User: An exposed tryptophan lies among the strands of my target, the DUF2963 domain-containing protein from Strawberry lethal yellows phytoplasma.

Target: MNYQKTFYYLDGKTKRFVVEYYPDGKLNKATWFHKDGKTINCIIEYNPKTGKKTKYTKYNPDGTVFNEIYYNPNGSIKTTKKILIIHKKTYPK

Starting 84-residue minibinder: EIELISKNFKEADIYFIGPEDSEDGILEPIVLVRSKKELKEQIKKIKSLKKFKNKEVSFFGLKTGKVLYFKVTKDGKLKLLKIN

In silico complex, binder last:
């Protein structure tokens, strides 16, 4: 039903992001990968009517959610939900 | 740079995908650009923002599958690296 296209980093081999489309060709979401081509960096979700973002999810290297941003229909930020991993990300030293 | 990008994406849908890996990565790695005006606005933003200096910025034709890879120079220019 939905379909996907994969796009690559400059080397032409390492997966950079995968875009999923609705059957009519409108954007559903984009999954972005780190430079290893395996670890999910973030996921961006779109409103198919407007083409604007509805949600941004950033991931930690271990696959847990780092933060989420929700957007209003006009594309402005509605809400930011940060999942604090202070002892790990902000203060890893 | 605008002319090169516009030439390669002059189909009905022009898709601009900005750079990744910004803390304010709200730069939206995928932005639907349906007009030359919107393309110019995104390129101007990329050239002016300090956080993009020396970074790779790529334009992905979501309809065509074509990709243009650029690097933003220190003086705010787009240097073409590769066309896929």
């Amino acid at each position: 039903m939905n379909y996907q296209k994969t796009f690559y980093y400059l080397d032409g081999k390492t997966k950079r992001f995968v875009v999923e489309y609705y059957p009519d060709g409108k954007l559903n979401k984009a999954t972005w990968f780190h430079k290893d081509g395996k670890t999910i960096n973030c996921i961006i979700e779109y409103n198919p009517k407007t083409g604007k973002k509805t949600k941004y999810t950033k991931y930690n290297p271990d696959g847990t959610v780092f933060n989420e941003i929700y957007y209003n229909p006009n594309g402005s930020i509605k809400t930011t939900k940060k999942i604090l991993i202070i002892h790990k990300k902000t203060y890893p030293k | 740079e605008i002319e090169l990008i516009s030439k390669n994406f002059k189909e009905a849908d022009i898709y601009f995908i900005g750079p990744e890996d910004s803390e304010d990565g709200i730069l939206e790695p995928i932005v639907l650009v349906r007009s030359k005006k919107e393309l110019k606005e995104q390129i101007k933003k990329i050239k002016s923002l300090k956080k993009f200096k020396n970074k790779e910025v790529s334009f992905f034709g979501l309809k065509t599958g074509k990709v243009l890879y650029f690097k933003v120079t220190k003086d705010g220019k787009l240097k073409l690296l590769k066309i896929n």

How do they meet?

Advisor: That tryptophan, target W32, lies against binder I17 and I30, while binder strands cover target F7, F17 and L10. Every structure and binding effect here is a computational prediction, not a measurement.

User: Binder loop residue E28 grazes target K53, strand residue F60 contacts target F7 and F17, and loop residue L62 contacts target F7 and L27. What would you expect from E28->W/F60->W/L62->E?

Advisor: Expect much weaker binding. No reliable pose emerges. Charge at the hydrophobic contact of binder position 62 may contribute, but no mutation is isolated.

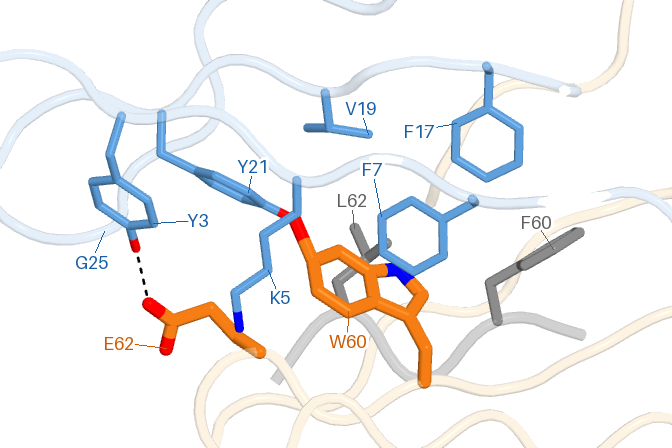
L62->E/F60->W near target F7 and F17, with old side chains gray, new ones orange and target residues blue. Each close-up shows one of several predicted models, with close polar atoms joined by dashes; a bond that most other predictions lack is treated as absent in the text.

User: Binder E20, in a loop, brushes target Y9 and R16. True or false: E20->T/F60->D, which also removes the ring against target F7 and F17, would outperform the start.

Advisor: False, it is predicted to underperform. In a shifted pose, binder D60 touches target F17, salt-bridges target R16 and hydrogen-bonds to target W32. Binder positions 60 and 62 both lose target F7, which may outweigh those polar gains.

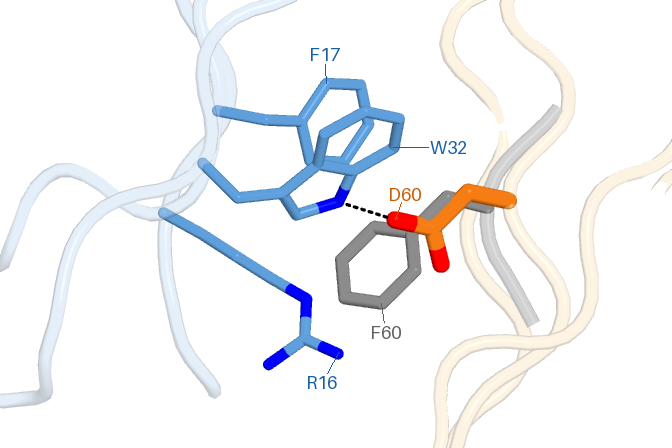
F60->D near target R16, F17 and W32, with the old binder overlaid on the new pose.

User: Does F60->H, changing only that ring, compromise binding?

Advisor: Yes, predicted binding falls. Histidine still meets target F7 and F17, but binder Y69 loses packing against target Y9, and binder L81 against target L10. A smaller, more polar ring probably suits this patch less.

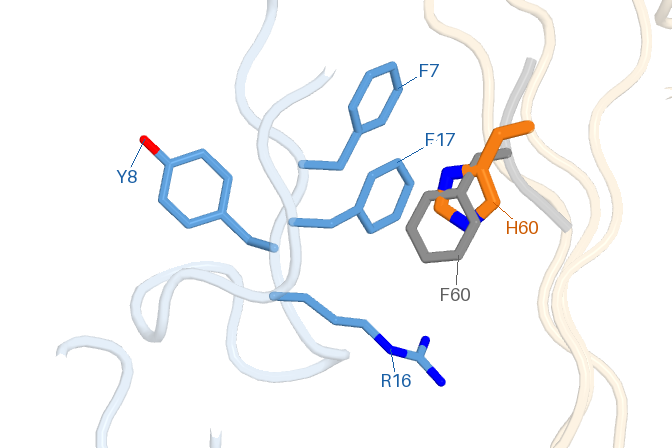
F60->H beside target F7 and F17.

User: Binder L62 touches target F7 and L27; strand residue Y69 touches target Y9 and L10 and hydrogen-bonds to target Y8's backbone. Estimate whether L62->F/Y69->R improves, impairs or maintains binding.

Advisor: It likely impairs binding severely, and no dependable pose is predicted. Crowding at binder position 62 or losing the tyrosine could be responsible.

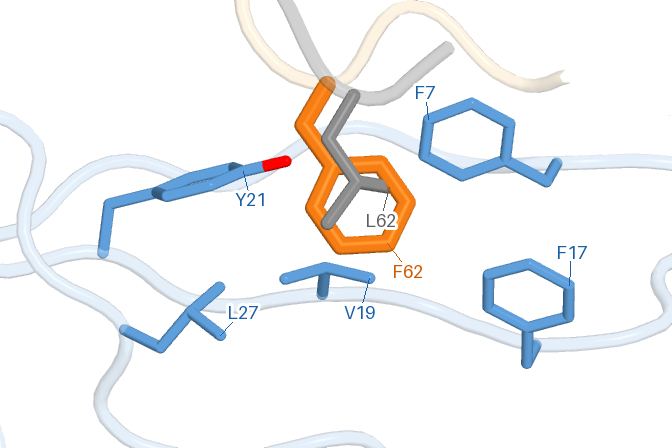
L62->F among target F7, F17 and L27.

User: Binder loop residue P29 has no lasting target contact, and strand residue S58 hydrogen-bonds to target R16. With P29->I/S58->W, should we expect improvement?

Advisor: No, expect no meaningful change. The pose differs, and neither new residue holds a contact, suggesting the serine's bond is dispensable. The start remains the current lead.

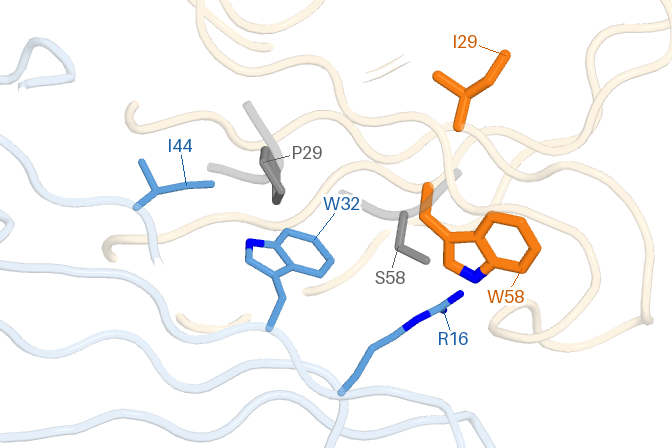
S58->W/P29->I with target R16, W32 and I44.

User: Binder F60 and strand residue V67 share target F7, while binder Y69 lies along target Y8 to L10. What would you expect from F60->M/V67->K/Y69->Q?

Advisor: Expect far weaker binding, with no trustworthy pose. Removing two rings and adding a charge plausibly strips away hydrophobic packing.

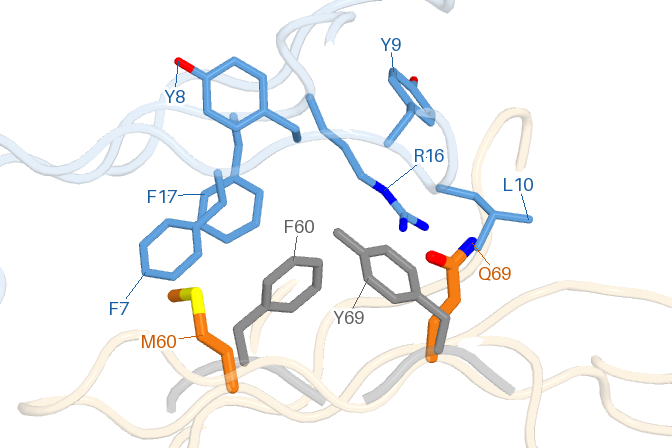
F60->M/Y69->Q near target F7, Y9 and L10, with the mutant overlaid on the earlier pose.

User: True or false: P29->K/I30->Q/F60->K would outperform the current lead. Binder P29 holds no contact, its loop neighbor I30 rests on target W32, and binder F60 covers target F7 and F17.

Advisor: False, it is predicted to underperform badly, and the binder cannot be placed reliably. Polar side chains are probably poor partners for these aromatic surfaces.

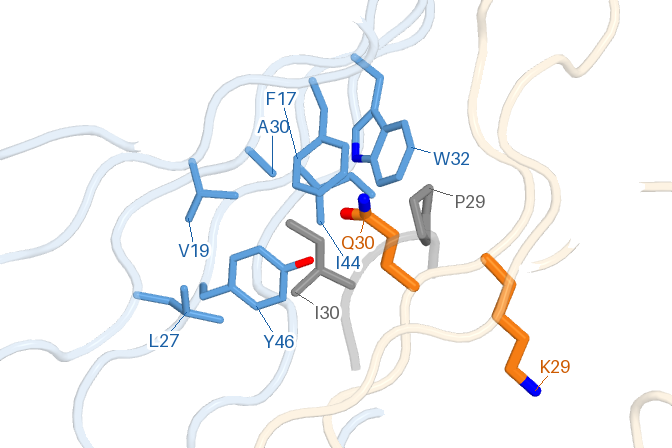
I30->Q/P29->K near target W32 and I44, with the mutant overlaid on the earlier pose.

User: On the binder's strands, I17 touches target W32, and K82 both touches target L10 and hydrogen-bonds to its backbone. Does I17->M/K82->W compromise binding?

Advisor: Yes, predicted binding drops sharply, with no convincing pose. Flexible methionine or bulky tryptophan may fit poorly, but their effects cannot be separated.

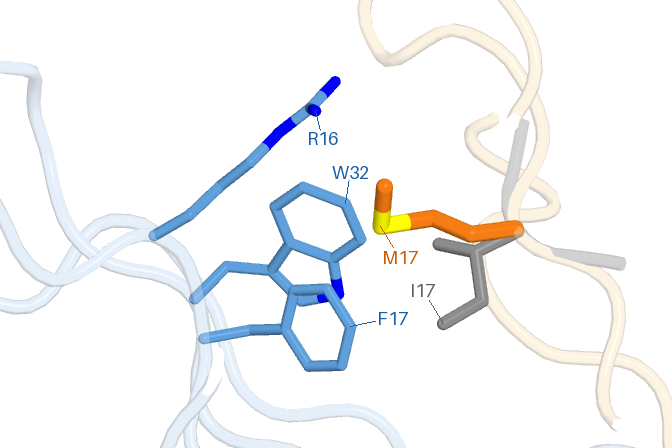
I17->M beside target R16, F17 and W32.

User: Binder I30 contacts target W32, and the backbone of binder loop residue K63 hydrogen-bonds to target K5. Estimate the effect of I30->F/K63->D.

Advisor: A large impairment is predicted. Without a credible pose, contacts cannot explain it; added bulk and charge reversal are both candidates.

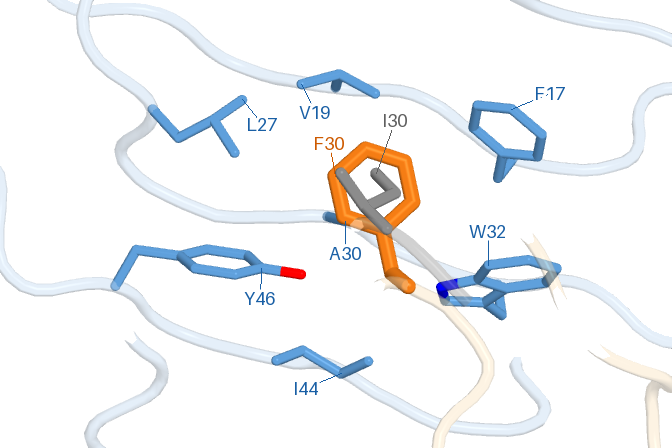
I30->F near target A30, W32 and I44.

User: If we introduce F60->Y, where the binder meets target F7 and F17, should we expect improvement?

Advisor: Yes, improvement is expected, and this becomes the current lead. Tyrosine keeps both contacts and hydrogen-bonds to target R16, which binder S58 releases. Unlike histidine, it apparently preserves the full hydrophobic ring while adding a useful polar tip.

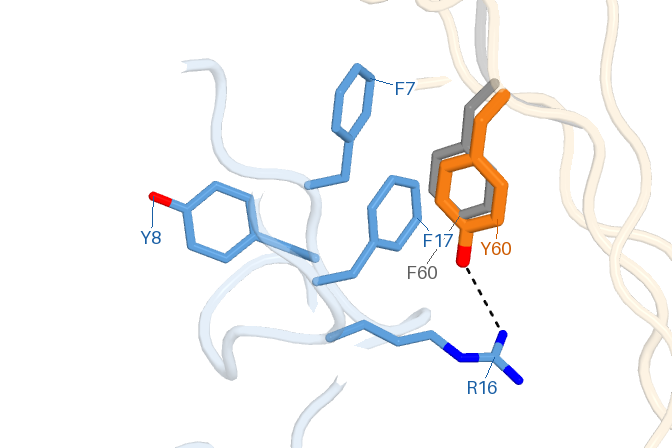
F60->Y with target F7, Y8, R16 and F17.

User: Binder strand residue G65 only skims target K5 and F7. What would you expect from G65->F?

Advisor: Expect weaker binding. The ring reaches target K5 and Y21, and binder P19 and E23 gain contacts, but the pose shifts and binder L62 and K63 lose backbone hydrogen bonds to target K5. Glycine may permit a closer approach.

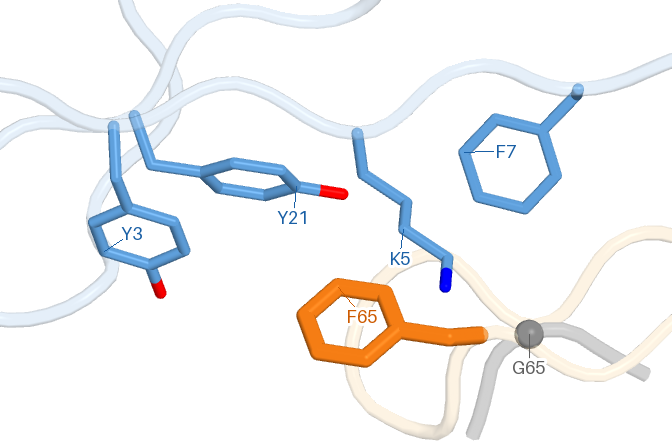
G65->F near target K5, F7 and Y21.

User: In the binder's strands, G18 lacks a stable contact and G61 grazes target F7. True or false: G18->A/G61->N would outperform the current lead.

Advisor: True, it is predicted to, and both mutations carry forward. Binder A18 settles against target W32, while binder N61 still only grazes target F7. Binder L32 gains target Y46, and binder Y15 loses target L27. The new methyl may fill a small gap, though neither mutation is tested alone.

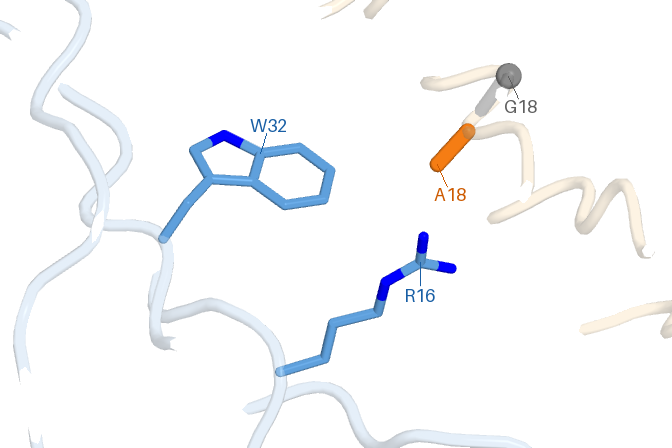
G18->A near target R16 and W32, with the old binder overlaid on the new pose.

User: Binder helix residues I2 and Q42 make no persistent contact, and loop residue I26 brushes target Y56. Does I2->K/I26->D/Q42->E compromise binding?

Advisor: No, it is a predicted improvement and becomes the current lead. Binder D26 sits against target I44, K53 and Y56, forming a salt bridge with the lysine. Binder E20 gains target L10 and a salt bridge to target R16, while binder K63 loses its bond to target K5. Charge pairing plausibly helps, although the helix mutations may contribute.

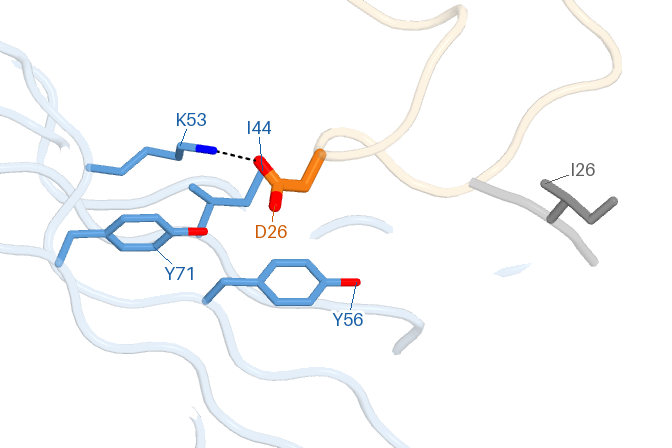
I26->D near target I44, K53 and Y56, with the old binder overlaid on the new pose.

User: Binder A18 now makes a backbone hydrogen bond to target R16. Estimate whether A18->Q improves, impairs or maintains binding.

Advisor: It is predicted to impair binding. Glutamine contacts target R16 and W32, but binder I14, E20 and S22 lose contacts with target L27, Y9 and R16, respectively. The longer side chain probably disturbs the surrounding fit.

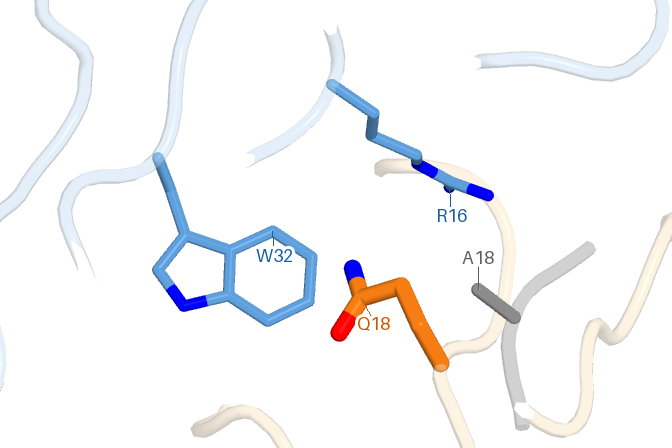
A18->Q beside target R16 and W32.

User: Binder strand residue E56 hardly reaches target L10. Should we expect improvement from E56->D?

Advisor: No, expect no meaningful change. Aspartate stays just as peripheral, which probably explains the tie, although binder Y60 gains packing against target R16. The current lead keeps E56.

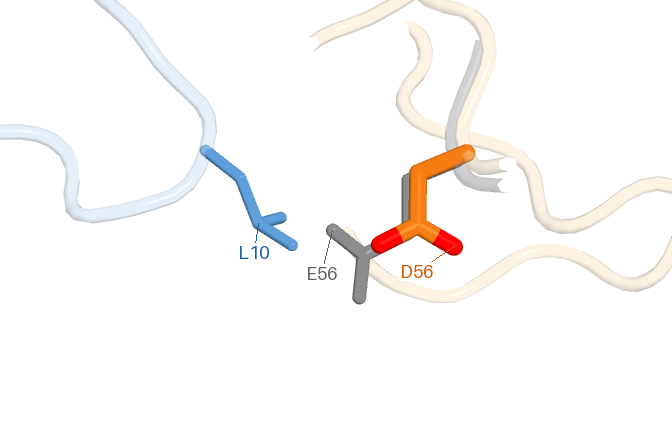
E56->D near target L10.

User: In a binder loop, E23 hydrogen-bonds with target H34, K35 and N41, and G25 skims target W32, C42 and I44. Binder strand residue L81 rests on target L10. What would you expect from E23->Y/G25->S/L81->M?

Advisor: Expect weaker binding. Binder Y23 touches target K35 and N41 and makes a backbone hydrogen bond to target K58, but the glutamate's bonds disappear. Binder S25 holds no contact, M81 scarcely reaches target L10, and binder E20 loosens from target Y9 and L10. Any of these losses could matter.

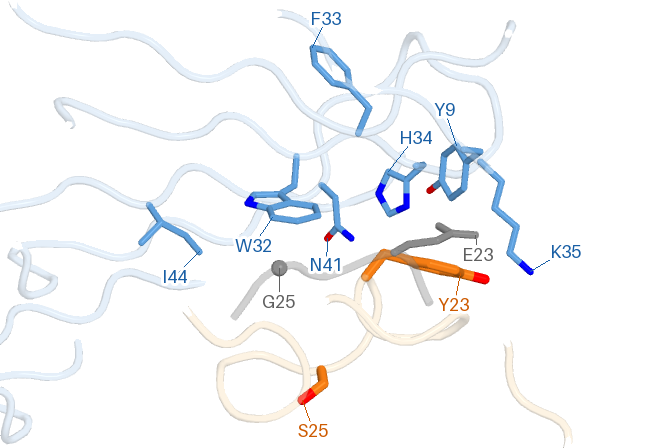
E23->Y/G25->S near target W32, H34, K35 and N41.

User: Which design comes out best overall?

Advisor: The one carrying I2->K/G18->A/I26->D/Q42->E/F60->Y/G61->N. It is predicted to bind far better than the start, with a confidently modelled interface.

Final sequence: EKELISKNFKEADIYFIAPEDSEDGDLEPIVLVRSKKELKEEIKKIKSLKKFKNKEVSFYNLKTGKVLYFKVTKDGKLKLLKIN

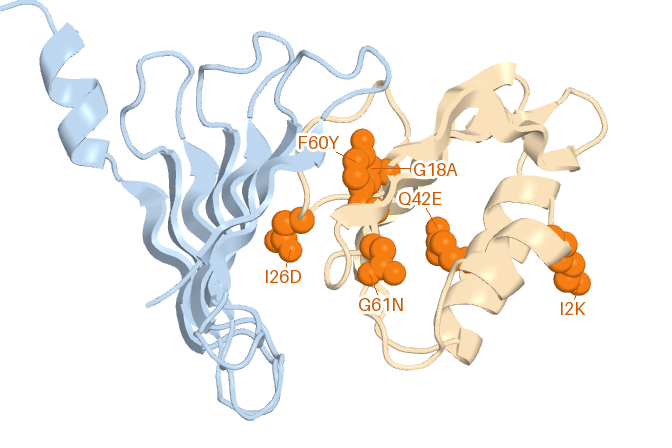
The final complex, with the target pale blue, the binder pale orange and side chains that differ from the start as orange spheres.

User: What does this target want from a binder?

Advisor: The predictions favor a hydrophobic center with polar partners around it. Binder Y60, L62 and V67 cover the patch around target F7 and F17, with tyrosine the best residue tried at 60. Binder F16 and I30 cover target W32, and nearby position 18 favors small alanine over glutamine. Binder Y69, L81 and K82 enclose target L10, combining packing with bonds to the target backbone.

Around that center, the predictions favor acidic loop residues: binder E20, D24 and D26 pair with target R16, K58 and K53, respectively, while binder E23 hydrogen-bonds to target H34. They argue against bulk at binder positions 18 and 65, and against combinations that put charge on the aromatic patch. New contacts seem to help little when they cost the existing fit.